Interviewer: The target is a lipocalin-like domain-containing protein from Phocaeicola coprophilus.

Target sequence: MKLKNLFAMTTIALSLIACSSNEPSDPAMEAAKAVANNYEGTFKMYVMNNNVGESAMTVQIKDQKDGKVSLEIPETGSGSMVMSAFSLTDVLVTQNGENYTLSKADTSLVAGNTNLKIQDFTGTVSGSNAQFKMSVTPGSMPMAITCEFTTTQ

Starting binder, our first template: DLEAIRIALKEFLEYLKRVRAGEISEEEEIPGFIPYAQIFWSFDQAVEDFKAEFGDDEEAKDILRELEELKREFRRLLKELAEYVERAQ

Every structure and binding effect discussed here is computed, not measured.

The first mutant changes the binder's glutamine 45 to glutamate and arginine 75 to glutamine. Gln45 hydrogen-bonds to the target's Thr114, while Arg75 bonds to the backbone of its Ser140 and lies against Pro142. Is it true that binding would be unaffected?

Designer: No, predicted binding drops sharply, and no reliable pose emerges. Glutamine may be too short to replace arginine, and glutamate loses an amide donor, so either could be responsible.

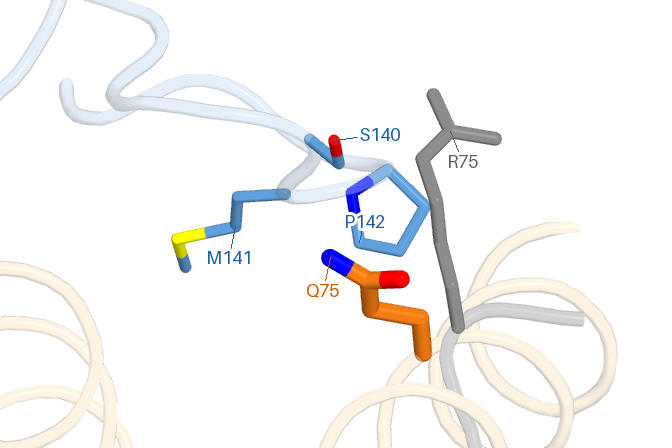
Arginine 75 to glutamine beside the target's Ser140, Met141 and Pro142, with the old side chain gray, the new one orange and target residues blue. Each close-up shows one of several predicted models, with close polar atoms joined by dashes; the discussion ignores those that don't recur across predictions.

Interviewer: Binder Phe40, in helix 2, rests on the target's loop from Ser140 to Pro142, and Asp49 hydrogen-bonds to the target's Asn113. Hypothetically, would phenylalanine 40 to asparagine with aspartate 49 to histidine be worse or better?

Designer: Far worse in the prediction, with the binder's placement uncertain. A small polar amide probably covers methionine and proline poorly, though histidine may also spoil the bond to Asn113.

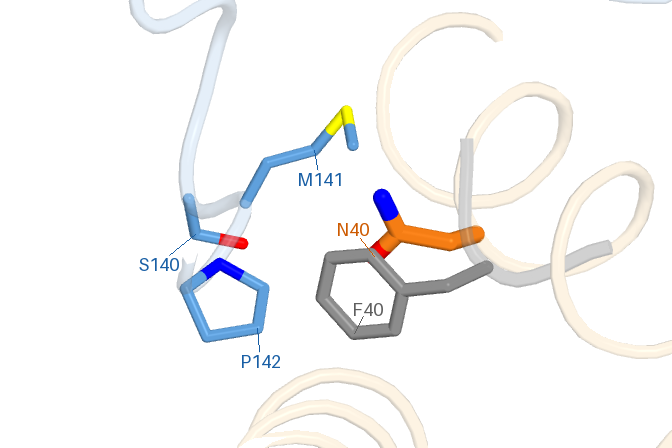
Phenylalanine 40 to asparagine, placed on the template's pose, near target Ser140, Met141 and Pro142.

Interviewer: I'm deciding whether to order lysine 71 to methionine with lysine 79 to alanine, both in helix 3. Lys71 grazes the target's Ser140, and Lys79 leans on its Pro142. Better or worse than the template?

Designer: Worse; expected binding falls steeply, and the complex is unresolved. Alanine may be too short to cover the proline, but the pair also removes two positive charges.

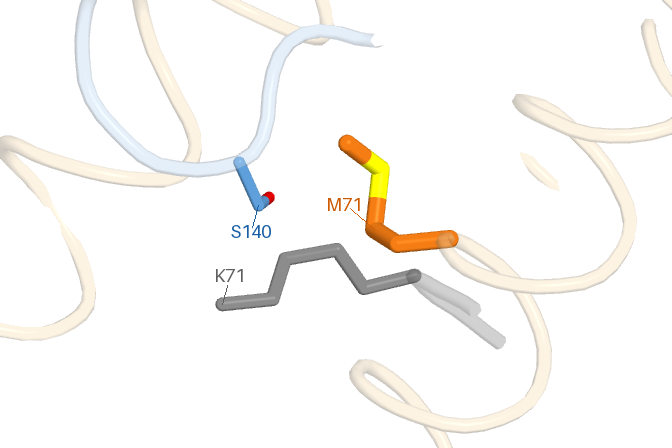
Lysine 71 to methionine, placed on the template's pose, near target Ser140.

Interviewer: Binder Phe33 touches the target's Val47, Met48 and Met143, and Asp44 hydrogen-bonds to the backbone of its Ser140. With phenylalanine 33 to methionine and aspartate 44 to threonine, would binding suffer?

Designer: Yes, it is predicted to suffer, with no dependable pose. Methionine stays hydrophobic, so I suspect the shorter, uncharged threonine, although nothing separates the two.

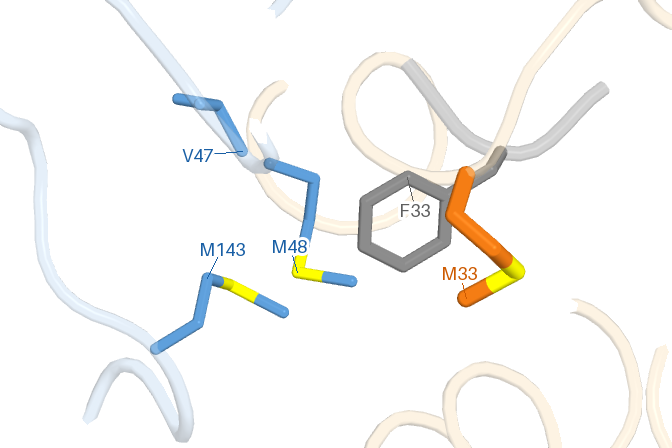
Phenylalanine 33 to methionine, placed on the template's pose, near target Val47, Met48 and Met143.

Interviewer: Take phenylalanine 40 to tyrosine with leucine 78 to valine. Both original residues meet the target's Pro142, and Leu78 also reaches its Met143. Would such conservative mutations leave binding unaffected?

Designer: No, computed binding falls a long way, and the docking is unclear. An added hydroxyl and a shorter, branched side chain could each disturb a snug fit around the proline.

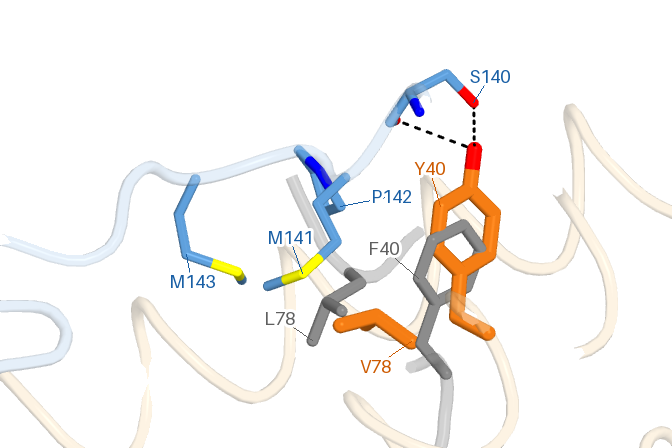
Phenylalanine 40 to tyrosine and leucine 78 to valine, with target Ser140 through Met143.

Interviewer: Suppose that same leucine 78 goes to phenylalanine, and aspartate 49, the partner of the target's Asn113, goes to glycine. Worse or better?

Designer: Much worse, according to the model, which cannot settle on a pose. The ring may crowd the target's loop, while glycine removes a hydrogen-bonding side chain and can loosen a helix.

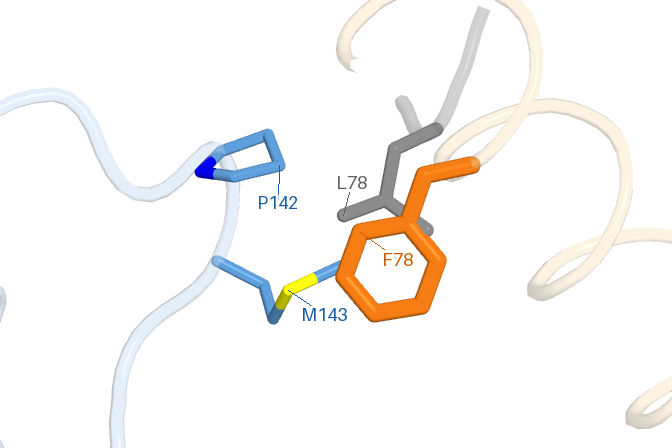
Leucine 78 to phenylalanine, with target Pro142 and Met143.

Interviewer: Should I order lysine 79 to glutamate with alanine 82 to leucine? In the template, those positions touch the target's Pro142 and Met48, respectively.

Designer: Predicted binding is about the same, so the template stays. Glu79 still meets Pro142 and Leu82 meets Met48, while binder Leu78 loses the target's Met143. Position 79 may need a carbon stem more than a positive charge, although the two mutations could offset each other.

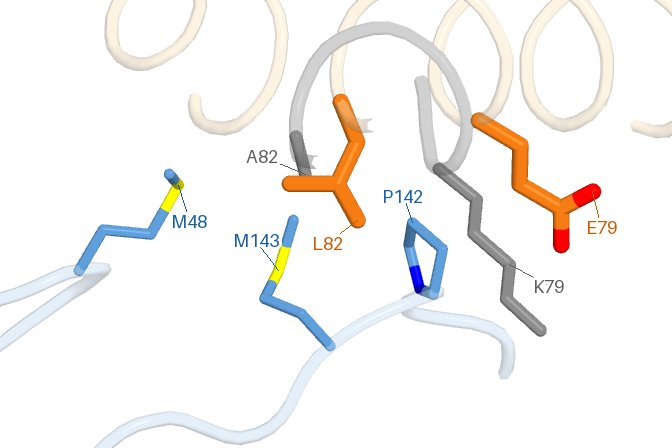
Alanine 82 to leucine and lysine 79 to glutamate, with target Met48, Pro142 and Met143.

Interviewer: What about lysine 71 to alanine, at the edge of the target's Ser140, with leucine 78 to isoleucine, over its Pro142 and Met143? Would binding suffer?

Designer: Yes, heavily in the prediction, and no trustworthy pose remains. Isoleucine branches closer to the backbone than leucine, so shape may matter here. Losing the charge at 71 is another candidate.

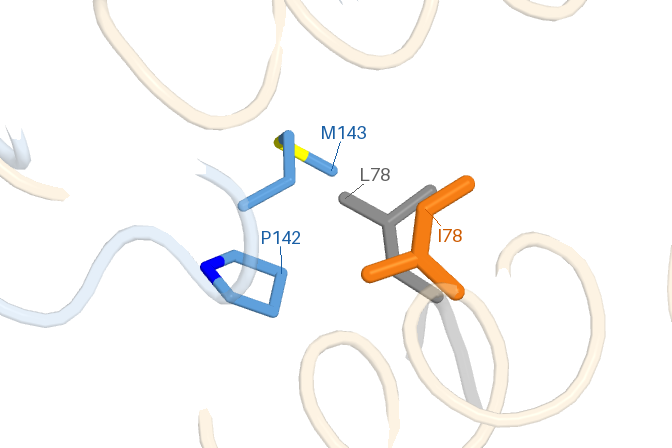
Leucine 78 to isoleucine, with target Pro142 and Met143.

Interviewer: Binder Ile34 lies on the target's strand residues Val47, Asn50 and Val52, and neighboring Phe33 covers Val47, Met48 and Met143. Is it true that phenylalanine 33 to tyrosine with isoleucine 34 to proline would make no difference?

Designer: No, modelled binding drops greatly, without a clear arrangement. Proline can distort helix 2 and gives up isoleucine's reach, while tyrosine brings a hydroxyl to an oily patch.

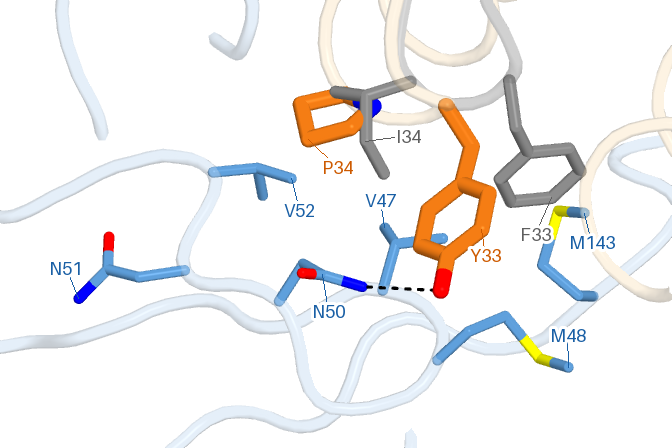
Phenylalanine 33 to tyrosine and isoleucine 34 to proline, with target Val47, Met48, Asn50, Val52 and Met143.

Interviewer: Binder Glu48 only brushes the target's Asn113, whereas Arg75 bonds to its Ser140 backbone. Would glutamate 48 to tyrosine with arginine 75 to valine be worse or better?

Designer: Far worse by prediction, with the pose in doubt. Valine has neither arginine's length nor its hydrogen-bond donors, which seems the likelier cause, though tyrosine may contribute.

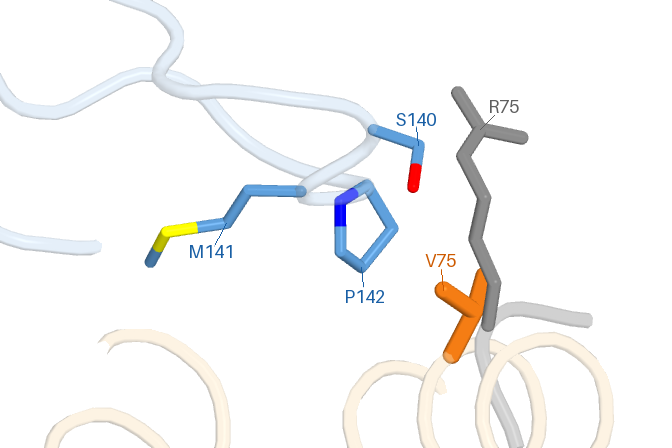
Arginine 75 to valine, with target Ser140, Met141 and Pro142.

Interviewer: I'm considering aspartate 1 to serine with tryptophan 41 to histidine. Asp1 has no lasting target contact. Trp41 bonds to the target's Ser80 backbone and sits among its Met81, Pro138 and Met141. How does this compare with the template?

Designer: Expected binding is much weaker, and the binder finds no convincing position. Histidine is probably too polar for those hydrophobic neighbors, though the terminal mutation is not tested alone.

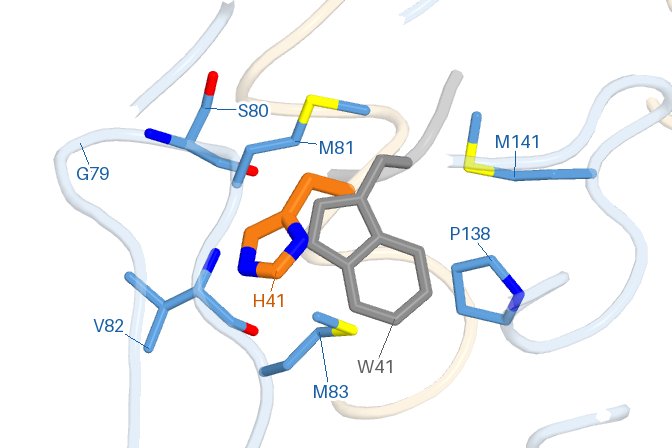
Tryptophan 41 to histidine, placed on the template's pose, with target Ser80, Met81, Pro138 and Met141.

Interviewer: Binder Asp44 and Arg75 both hydrogen-bond to the target's Ser140 backbone. With aspartate 44 to valine and arginine 75 to methionine, would binding suffer?

Designer: Yes, the predicted loss is large, and the complex is poorly defined. Neither new side chain can replace those bonds, which may leave polar backbone groups without partners.

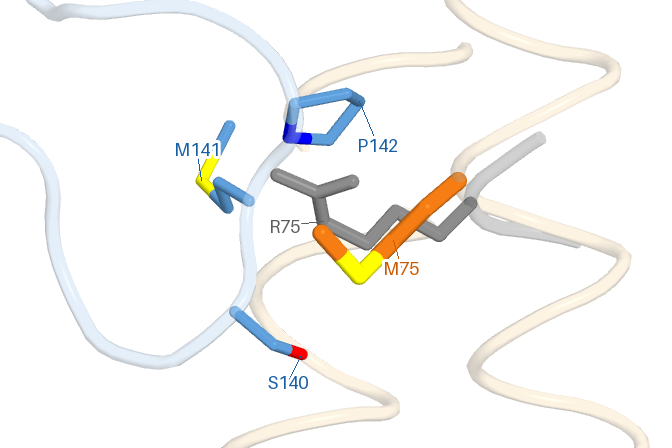
Arginine 75 to methionine, placed on the template's pose, with target Ser140, Met141 and Pro142.

Interviewer: Would aspartate 44 to histidine with leucine 78 to histidine leave binding unaffected? The originals hold the same target loop, at Ser140 and at Pro142 and Met143.

Designer: No, computed binding drops steeply, with no credible pose. Histidine may match neither aspartate's compact carboxylate nor leucine's nonpolar surface.

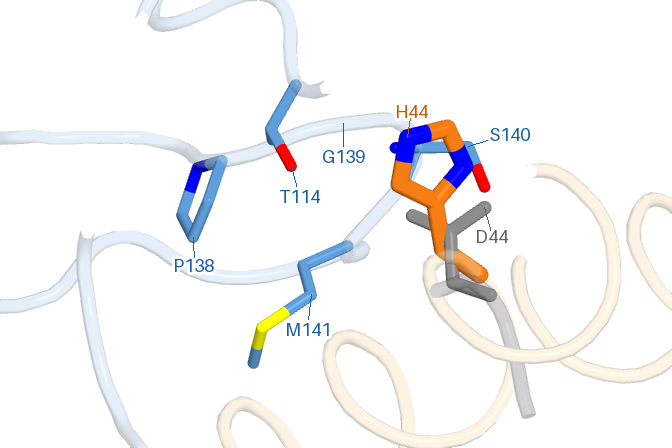
Aspartate 44 to histidine, placed on the template's pose, with target Thr114 and Pro138 through Met141.

Interviewer: Hypothetically, is arginine 75 to tyrosine with glutamine 89 to glycine worse or better? Arg75 lies along the target's Ser140 and Pro142, and the terminal Gln89 just skims its Met48 and Asn49.

Designer: Far worse in the model, with an undetermined pose. Glutamine, valine, methionine and tyrosine at 75 all accompany large losses. Each comes with another mutation, but together they suggest that arginine's reach and donors matter.

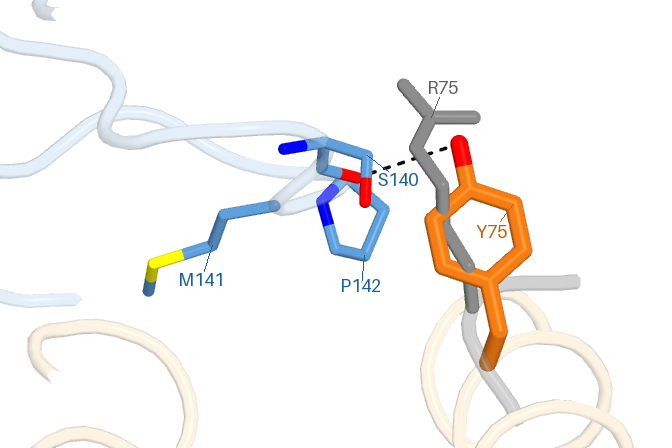
Arginine 75 to tyrosine, with target Ser140, Met141 and Pro142.

Interviewer: I'm weighing tryptophan 41 to phenylalanine with lysine 71 to arginine. Trp41 has its bond to the target's Ser80 and contacts with Met81, Pro138 and Met141, and Lys71 grazes the target's Ser140. Better or worse?

Designer: Better; predicted binding improves greatly, and this becomes the template. Phe41 gives up the hydrogen bond but keeps the other contacts and adds the target's Val82, Met83 and Ile145. A compact nonpolar ring may settle into this pocket better than bulky tryptophan or polar histidine. Arg71 still only grazes Ser140, though its share of the gain is unknown.

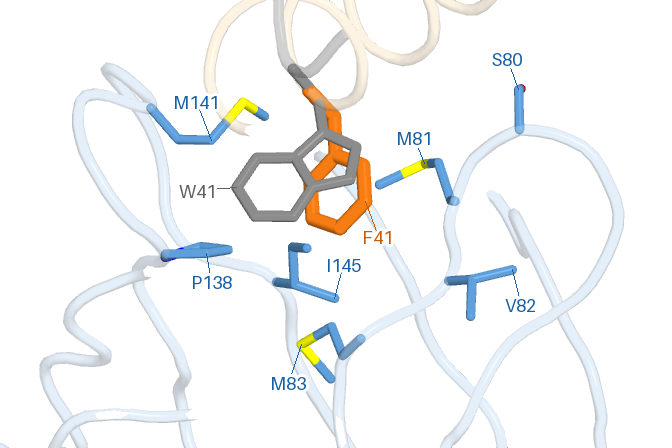
Tryptophan 41 to phenylalanine, with target Ser80 through Met83, Pro138, Met141 and Ile145.

Interviewer: In this template, binder Phe33 touches the target's Met48 and Met143, and Ser42 lightly meets its Ser80. With phenylalanine 33 to leucine and serine 42 to glycine, would binding suffer?

Designer: No, it is predicted to improve, and both mutations carry forward. Leu33 keeps only Met48, and Gly42 remains marginal. Binder Ile30 gains contact with Met48 as binder Val85 loses it. The contacts suggest a small resettling but do not explain the gain.

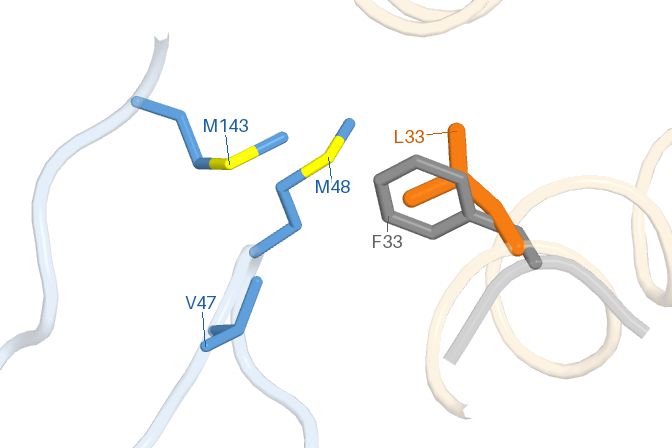
Phenylalanine 33 to leucine, with target Val47, Met48 and Met143.

Interviewer: Binder Gln38 now rests on the target's Val52 and Met81, and its backbone bonds to the target's Ser80. Leu77 has no persistent target contact. Would glutamine 38 to arginine with leucine 77 to alanine leave binding unaffected?

Designer: No, predicted binding rises, and this mutant becomes the template. Arg38 keeps the packing and hydrogen-bonds to the Val52 backbone in place of the Ser80 bond. Ala77 stays out of contact, and binder Leu78 loses the target's Met143. Arginine's reach to the strand plausibly helps, but an indirect effect of alanine remains possible.

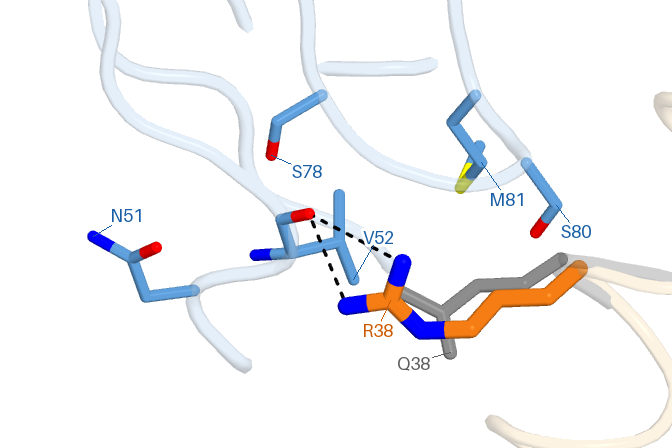
Glutamine 38 to arginine, with target Asn51, Val52, Ser78, Ser80 and Met81.

Interviewer: Binder Pro35 makes no steady target contact, while Asp44 rests on the target's Ser140 and bonds to its backbone. Would proline 35 to lysine with aspartate 44 to serine be worse or better?

Designer: Worse, as modelled. Ser44 bonds to Ser140 but loses the backbone bond and the packing, and Lys35 makes no steady contact. The target's Val47 and Met48 shift from binder Ile34 and Ile30 toward Leu33 and Ala37. Every replacement at 44 accompanies a loss, suggesting aspartate suits that backbone, though removing proline could also reshape helix 2.

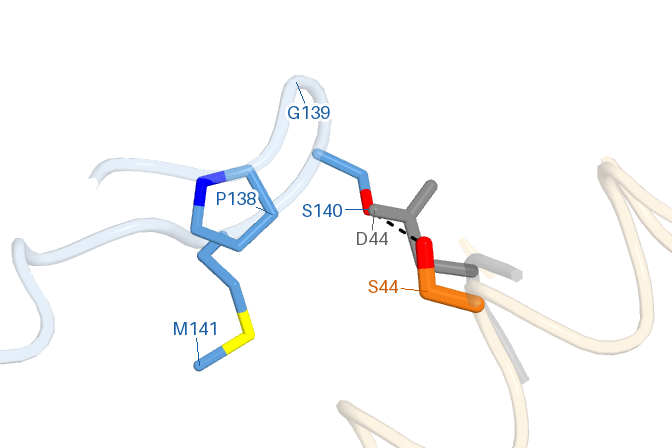
Aspartate 44 to serine, with target Pro138, Gly139, Ser140 and Met141.

Interviewer: Which design comes out best overall?

Designer: The template carrying Leu33, Arg38, Phe41, Gly42, Arg71 and Ala77. It is predicted to bind far better than the start, with a confidently modelled interface.

Its sequence is: DLEAIRIALKEFLEYLKRVRAGEISEEEEIPGLIPYARIFFGFDQAVEDFKAEFGDDEEAKDILRELEELRREFRRALKELAEYVERAQ

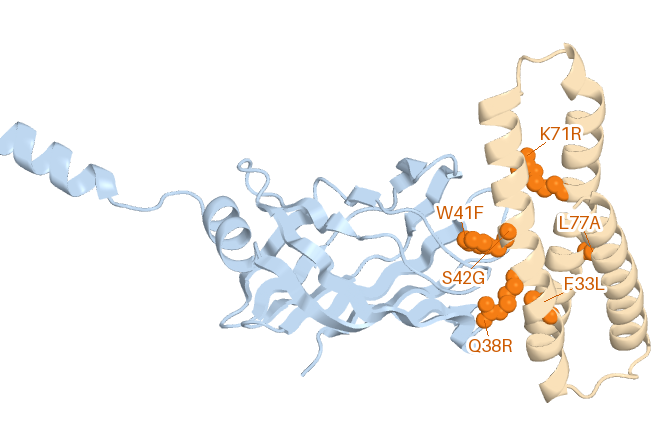
The final complex, with the target pale blue, the binder pale orange and side chains that differ from the start as orange spheres.

Interviewer: What does this target want from a binder?

Designer: The predictions favor hydrophobic cover for its methionine-rich loops, bordered by hydrogen bonds to its backbone. Binder Phe41 fills the pocket formed by the target's Met81, Val82, Met83, Pro138, Met141 and Ile145. Binder Phe40, Leu78 and a long side chain at 79 surround the target's Pro142, while binder Ile30 and Ile34 cover its Met48 and the strand surface at Val47 and Val52.

For polar contacts, the predictions favor binder Asp44 and Arg75 on the target's Ser140 backbone, and Arg38 on its Val52 backbone. Binder Gln45 ends up bonding to the target's Val82 backbone, and Asp49 to its Asn113.

They argue against polar replacements at 40 or 41, reshaping Leu78, replacing Asp44 or Arg75, removing the positive charge at 71, and proline at 34. Positions 79 and 82 look more tolerant. Because the mutations all come in pairs, each preference for a single position remains an inference.